# Mutating a nanobody against an Enterococcus killer protein

The starting design is a nanobody that sits with all three of its binding loops (CDRs) against the prophage maintenance system killer protein of Enterococcus.

Target sequence, possibly one domain of the protein: MTIYLTAKDIIRTNAKVISRFSEGETIGVKEAHSLDMTIKQPSQAVFEKELYPTIYDKASILVINLVTKRPFHNGNKRTAFVAKITFLELNGYTTSFSQQEAIHFILDITVIDTPTT

Starting nanobody: QVQLQESGGGLVQAGGSLRLSCAASGRTSSIFLYGWYRQAPGKERELVATILDDGRTGYADSVRGRFTIARDNAKNTVYLQMNSLNPEDTAVYYCNARTREGFFFFSEQYWGQGTQVTVSS

The two are predicted to dock like this:
Amino acid sequence: MTIYLTAKDIIRTNAKVISRFSEGETIGVKEAHSLDMTIKQPSQAVFEKELYPTIYDKASILVINLVTKRPFHNGNKRTAFVAKITFLELNGYTTSFSQQEAIHFILDITVIDTPTT
Amino acid sequence: QVQLQESGGGLVQAGGSLRLSCAASGRTSSIFLYGWYRQAPGKERELVATILDDGRTGYADSVRGRFTIARDNAKNTVYLQMNSLNPEDTAVYYCNARTREGFFFFSEQYWGQGTQVTVSS
């Protein structure tokens, strides 16, 4: 059974990320509806079949939505990364990656936002 | 920085109950997540139950409805109440704690030494 992050969890994560890495930037939700959809999507099912059946599928869609829909004023990419780690750990998984690997992941999400095609 | 000590394991007949305890010591205020894992001979270690610092819980499908995880913050102790035990529950049970602190967002894990649970038919 999966433990899902709540809006409160992710809002707290955003506040921590900004306080620690970009103090002075506006903390908080920019688009409340976008955040609500973001937190609900990992548990979505159609005809009782989950759209995101694995923990990693659930983590991936959570990250993608935070980065692309940007529900916070600031720190959406860093919030997405920390939320992913937290989600995996709540469900008994261990993440073993370096800080450089983490930065690379966030930068890959940024490249997806760039209109290069 | 965190030490975990399990207790309460033993031999029990099928259909019986046991309560495992895990006492935490050291820097316990940084623990945000406790977990119970188990490992049967020849099998991979598996997650059984988790509990967050805000009281949310999670369970493996194989134990849902039979096992209950709880914590007593005053005693720095987490419990696993195991009911309706069957021989498939026979394993070494391990307590796990995850900590975060300060500037870093990565957690550290700590493990107990394990307690044997044996369920006879």

Numbering is sequential along each chain and follows no antibody scheme. CDR2 lies along the target's N-terminal stretch, where binder R56 forms a salt bridge with target D9. Binder L33 and L52 meet target L90. In CDR3, phenylalanines cover a largely hydrophobic helical surface, while polar residues surround target E89. All structures and outcomes here come from computation, not from experiment.

## L52V

What does shortening this CDR2 side chain do? Computed binding goes up. Leucine touches target I3 and L90, whereas valine keeps only I3. However, binder F32 now reaches target L90, and binder R56 settles against target I3 and T6, so the smaller residue may let its neighbours fit more closely. This mutant becomes the best design so far.

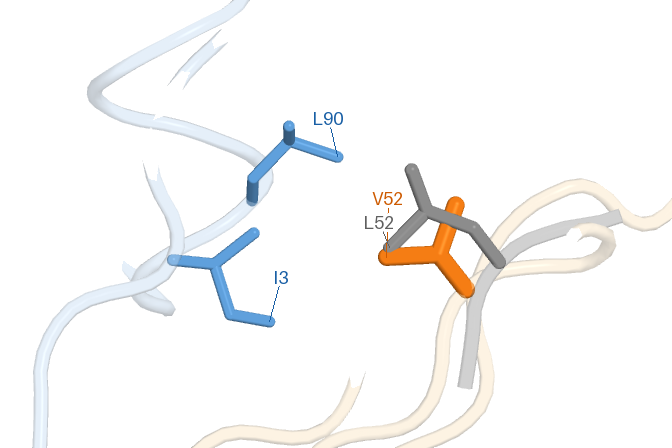
L52V beside target I3 and L90, with the old side chain gray, the new one orange and target residues blue. Here and below, any dashes link polar atoms that lie close in one sampled model; the description keeps to bonds found in a majority of the models.

## F32A, R100L and G102S

How does the design respond to these mutations? It is a poorer predicted binder and is set aside. Alanine gives up the ring's contact with target L90, while the new leucine and serine only graze target L90 and K16, respectively. Binder F104 and F105 also leave target V82, suggesting a cost in hydrophobic packing.

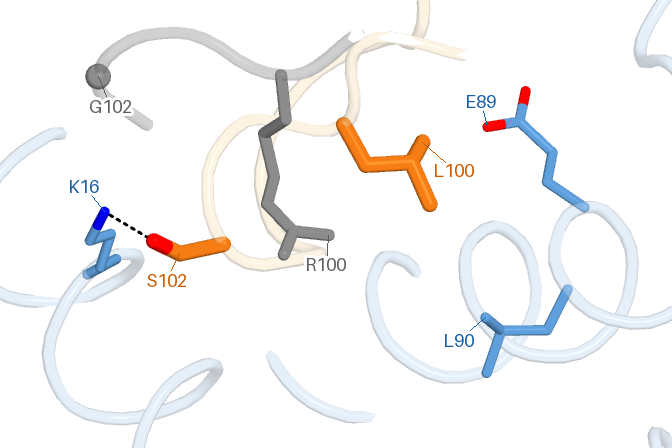
G102S and R100L near target K16, E89 and L90, with the old binder laid onto the new pose.

## I31T, V52Q and E101S

What follows from an uncharged polar residue in each loop? The mutant is far less likely to bind, by the model, and cannot be placed reliably. Of the replaced residues, only V52 has a steady contact, with target I3. Glutamine may suit that nonpolar spot badly, though its effect is not isolated.

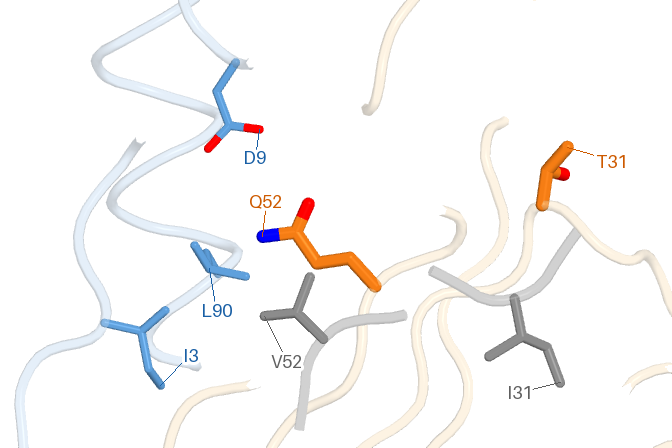
V52Q and I31T with target I3, D9 and L90.

## R56V, G102W, F103D and F104H

Does this combination help or hurt? It is predicted to destabilize the complex greatly, leaving no dependable arrangement. Valine cannot reproduce the arginine's salt bridge to target D9. The phenylalanines that rested on target K16, R20, F21 and V82 also become more polar residues, and either loss could matter.

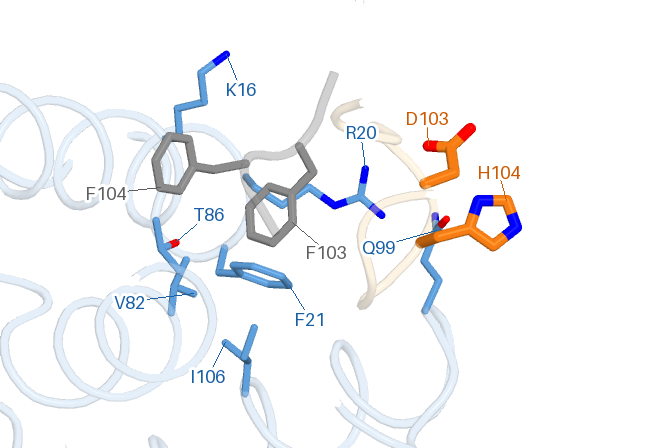
F104H and F103D laid onto the earlier pose, near target K16, R20, F21 and V82.

## F32W, G58M, F104T and S107I

How does this mutant compare with the best design so far? Computed binding goes down. Tryptophan adds target T86 to the L90 contact, methionine rests on target I3, and isoleucine trades a hydrogen bond to target E89 for packing against I85 and E89. Threonine loses the ring's contacts with target K16 and V82, which may outweigh the gains.

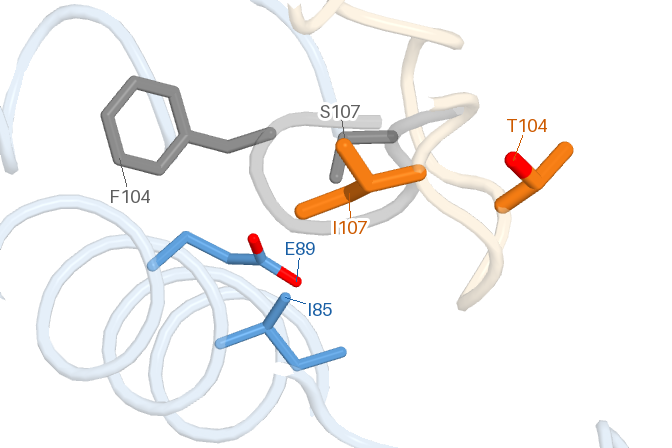
F104T and S107I with target I85 and E89, the old binder superposed on the new pose.

## F103M

What happens when methionine replaces this CDR3 ring? Predicted binding is about the same. The side chain moves from target R20 and F21 to S19 and R20, and binder R100 gains a salt bridge to target E89. An aromatic ring seems dispensable here, but the mutation is not adopted.

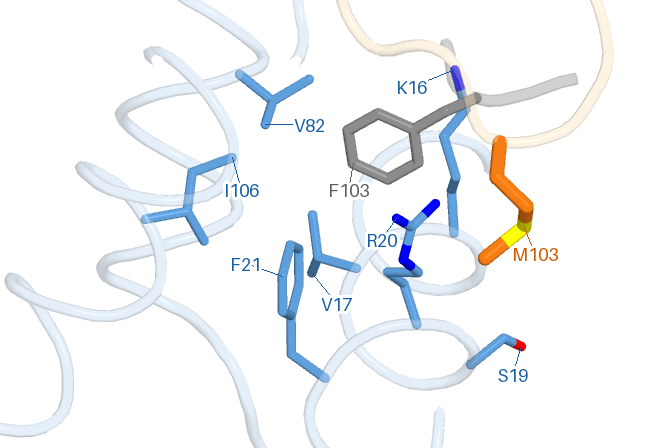
F103M among target residues including S19, R20 and F21.

## F32I, L33R, V52I and F104Y

What is the effect of this set, which puts a charge in CDR1? The result is a much poorer predicted binder. Arginine adds hydrogen bonds to the backbone of target E89 and L90, and binder I52 keeps target I3. Yet binder I32 loses target L90, and tyrosine leaves target K16 and V82 to skim Q99. The new bonds apparently fail to repay the lost packing.

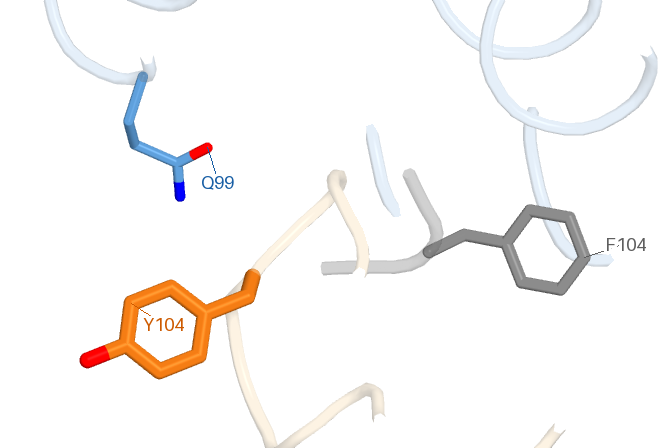
F104Y near target Q99, with the old binder laid onto the new pose.

## Y59S, F104P and F106N

How does the design fare with three aromatic residues replaced? It is more likely to bind, by the model. Serine keeps the backbone hydrogen bond to target M1, which needs no particular side chain. Proline meets target F21, A102, I103 and I106 in place of K16 and V82, while asparagine exchanges packing on target Q99 and I103 for a hydrogen bond to E89. Proline's rigidity may reshape the loop favorably, but no mutation can take sole credit. All three are carried forward.

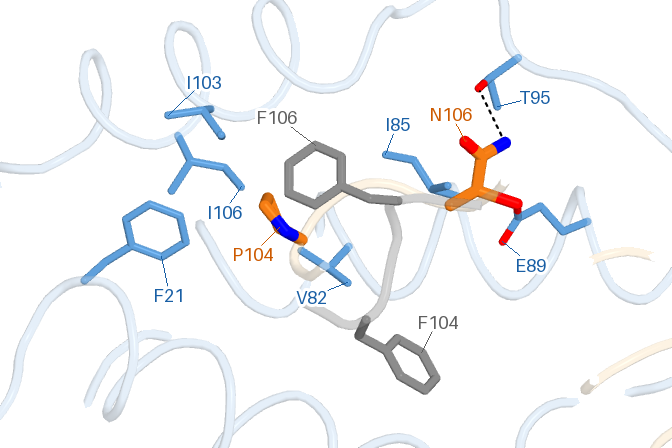
F104P and F106N near target F21, E89, I103 and I106, the old binder superposed on the new pose.

## L33V, T57W, F103M and S107I

What do these four do together? They are predicted to stabilize the complex. Valine retains target L90, tryptophan firms up a faint contact with target M1, and methionine keeps only target F21 from the ring's broad footprint. Isoleucine swaps serine's hydrogen bond for packing against target I85 and E89. Meanwhile, binder R98 gains a salt bridge to target E89, and binder R100 a hydrogen bond to target T86.

S107I has already appeared in a poorer predicted binder, and F103M alone made little difference, so the credit stays with the group. This is now the best design so far.

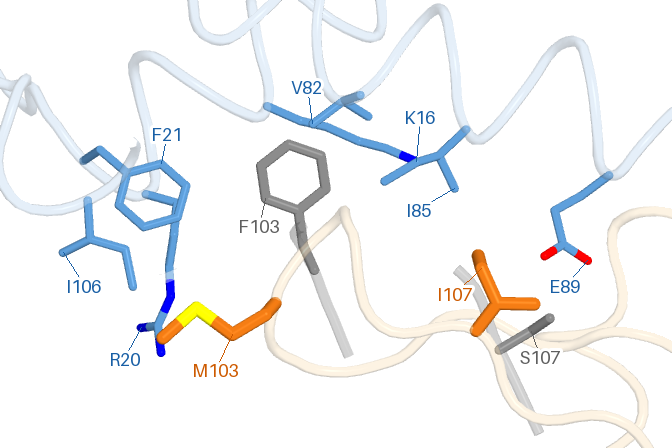
F103M and S107I with target residues including F21, I85 and E89.

## G58D, S59D and F105H

What comes of two aspartates in CDR2 and a histidine in CDR3? Computed binding falls sharply, and the nanobody's placement becomes uncertain. The aspartates replace residues beside target M1 and I3, where charge may be costly to bury. Histidine is also a more polar partner than phenylalanine for target F81 and F97.

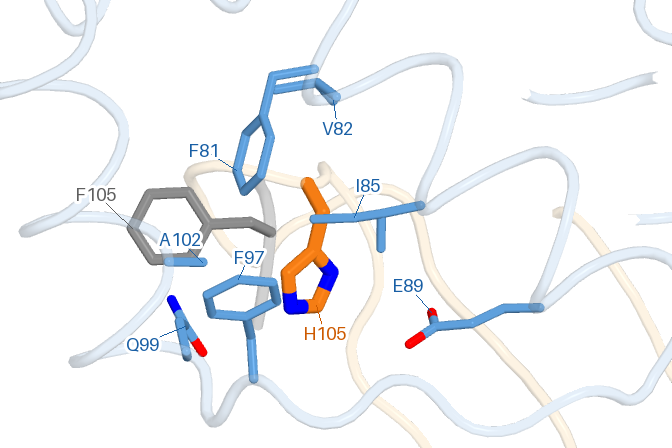
F105H among target residues including F81, I85 and F97.

## R98T, M103D and P104Y

How does this version of CDR3 perform? It is far less likely to bind, by the model. Aspartate leaves target F21 for a salt bridge with R20, and tyrosine meets target K16 instead of F21 and V82. Threonine loses the arginine's salt bridge to target E89 and its hydrogen bond to the G92 backbone. The new charge pair seems too little compensation.

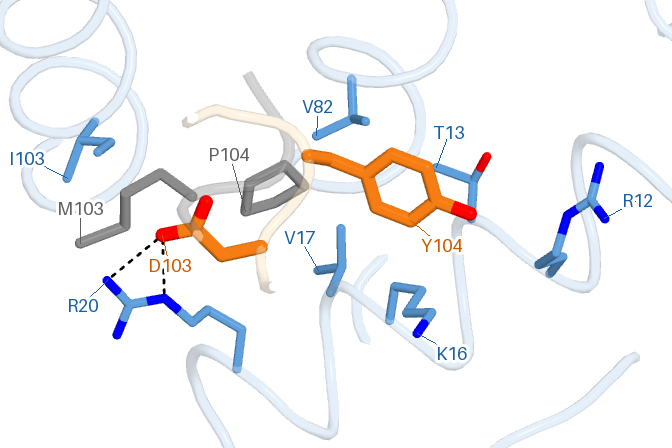
P104Y and M103D near target K16, R20 and V82.

## G58E, R100M, F105L and I107Y

Which way do these mutations move the prediction? They strongly destabilize the modelled complex, and the pose shifts. Glutamate lies against target M1 and I3, leucine keeps target F81 but not F97, and tyrosine hydrogen-bonds to target T86, as binder R100 did before. Binder Y37 and T50 lose their bonds to the backbone of target G92 and L90, so local gains may come at the expense of the overall fit.

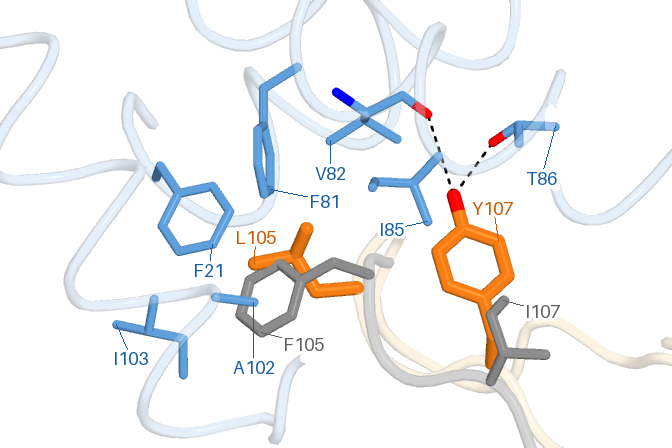
F105L and I107Y near target F81, V82, I85 and T86.

## R98S, R100L and M103L

What if both CDR3 arginines change along with the methionine? The mutant is a far poorer predicted binder, with no trustworthy pose. Serine cannot form the salt bridge to target E89, nor can leucine's side chain hydrogen-bond to target T86. These losses seem likelier causes than the conservative swap beside target F21.

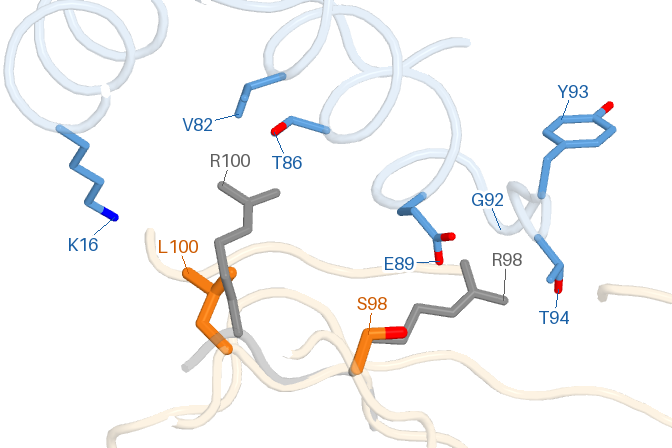
R100L and R98S laid onto the earlier pose, near target T86, E89 and G92.

## V52R, M103A and N106L

How does the complex take this trio? Computed binding drops steeply, and no clear binding geometry emerges. A long, charged arginine plausibly fits badly where valine nestles against target I3 and L90. Alanine also shortens the side chain touching target F21, while the replaced asparagine only brushed target F97.

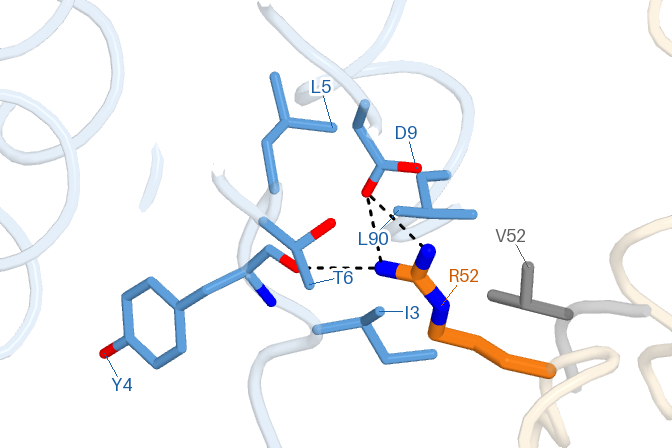
V52R with target residues including I3, D9 and L90.

## V33S, V52T and R56Y

What do three hydroxyl-bearing side chains bring? By the model, the nanobody is much less likely to bind, and it sits differently. Serine and threonine largely give up the valines' hold on target L90, as might be expected of polar groups facing a leucine. Tyrosine finds new contacts, including a hydrogen bond to target T13, but lacks the arginine's salt bridge to target D9.

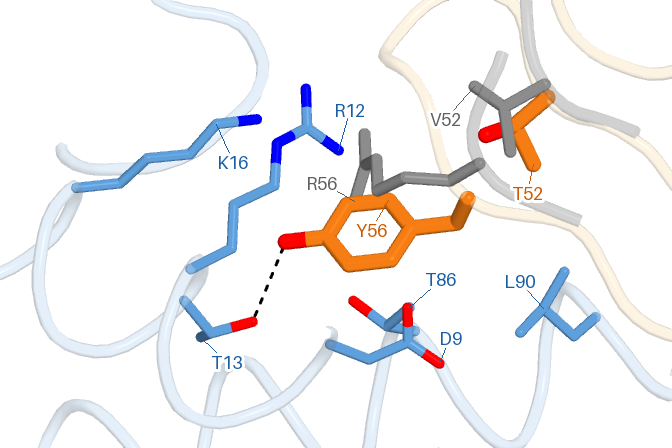
R56Y and V52T near target D9, T13 and L90, with the old binder laid onto the new pose.

## R56Y, S59P and F105Y

How does R56Y fare in different company? This set is predicted to destabilize the complex severely, leaving the pose unresolved. Tyrosine again removes the charge facing target D9. Proline has no backbone NH and could disrupt the pairing with target M1, while F105Y adds a hydroxyl near target F81 and F97.

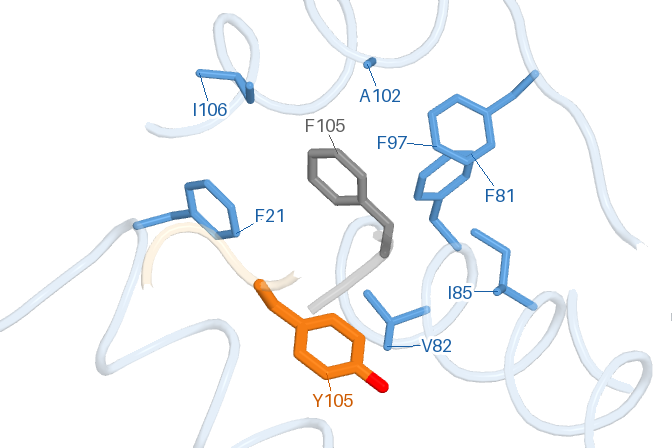
F105Y laid onto the earlier pose, near target F21, F81 and F97.

## R56T

What happens when only this arginine changes? Computed binding goes down sharply, and the model cannot settle on a placement. Arginine lies against target I3, hydrogen-bonds to the Y4 backbone and pairs with D9. Short, neutral threonine probably cannot span that site. This loss in isolation suggests that removing binder R56 also hurt the earlier combinations.

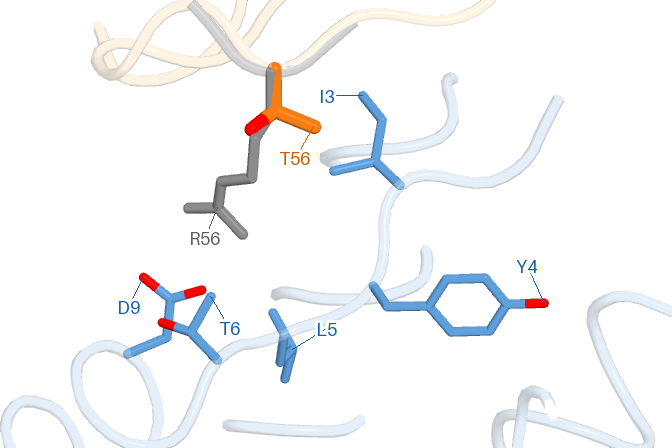
R56T laid onto the earlier pose, beside target I3, Y4 and D9.

## V33P, S59D, R98S and F105Y

Where does this mutant stand? It is a poorer predicted binder. Proline keeps target L90, aspartate keeps the backbone pairing with target M1, and tyrosine touches target F81, F97 and the target's own F105. Serine hydrogen-bonds to target E89, but the salt bridge and the bond to target G92 are gone, which may explain the decline.

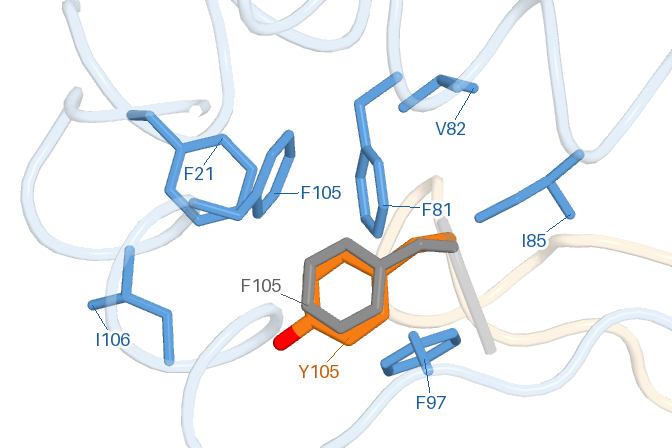
Binder mutation F105Y near target F81, F97 and F105.

## F32W, R100L and N106T

What results from these CDR1 and CDR3 mutations? The design is far less likely to bind, by the model, and its pose shifts. Tryptophan meets target T86 instead of E89 and L90, leucine loses the hydrogen bond to target T86, and threonine, like asparagine, makes only a glancing contact. Binder V33 also leaves target L90, suggesting that CDR1 is displaced.

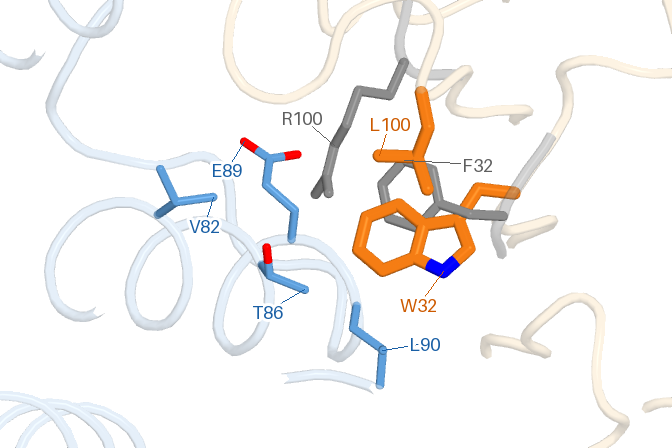
F32W and R100L with target V82, T86, E89 and L90.

## What this target wants from a binder

The best design overall carries L33V, L52V, T57W, Y59S, F103M, F104P, F106N and S107I. It is a far better predicted binder than the starting design, with a confidently modelled interface.

Final nanobody: QVQLQESGGGLVQAGGSLRLSCAASGRTSSIFVYGWYRQAPGKERELVATIVDDGRWGSADSVRGRFTIARDNAKNTVYLQMNSLNPEDTAVYYCNARTREGMPFNIEQYWGQGTQVTVSS

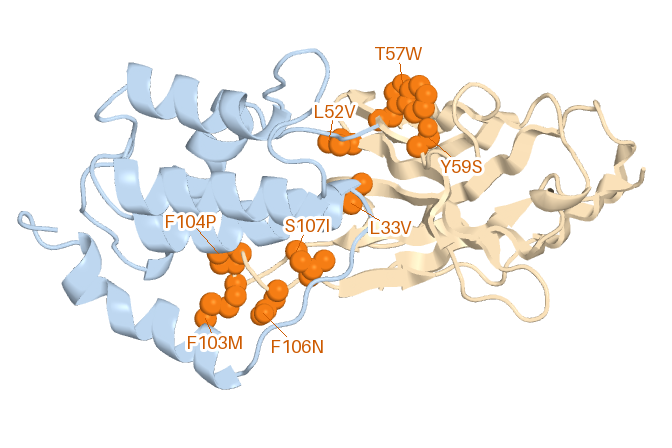
The final complex, with the target pale blue, the binder pale orange and side chains that differ from the start as orange spheres.

The predictions favor arginine at binder position 56, facing target D9, and this is the clearest requirement. They also favor arginines at 98 and 100, facing target E89 and T86, although that evidence comes only from combined mutations.

Around target I3 and L90, the favored binder residues are nonpolar: phenylalanine at 32 and compact valines at 33 and 52. In CDR3, binder M103, P104, F105 and I107 cover the hydrophobic surface formed by target F21, F81, V82, I85 and F97. Binder position 103 accepts methionine or phenylalanine, and position 59 bonds through its backbone, so serine is enough.

The predictions argue against removing those arginines, putting polar or charged residues on the hydrophobic patches, and combining mutations that pull the nanobody away from target L90 and G92. A new hydrogen bond or salt bridge does not by itself make a better predicted binder, and should be weighed against the contacts it displaces.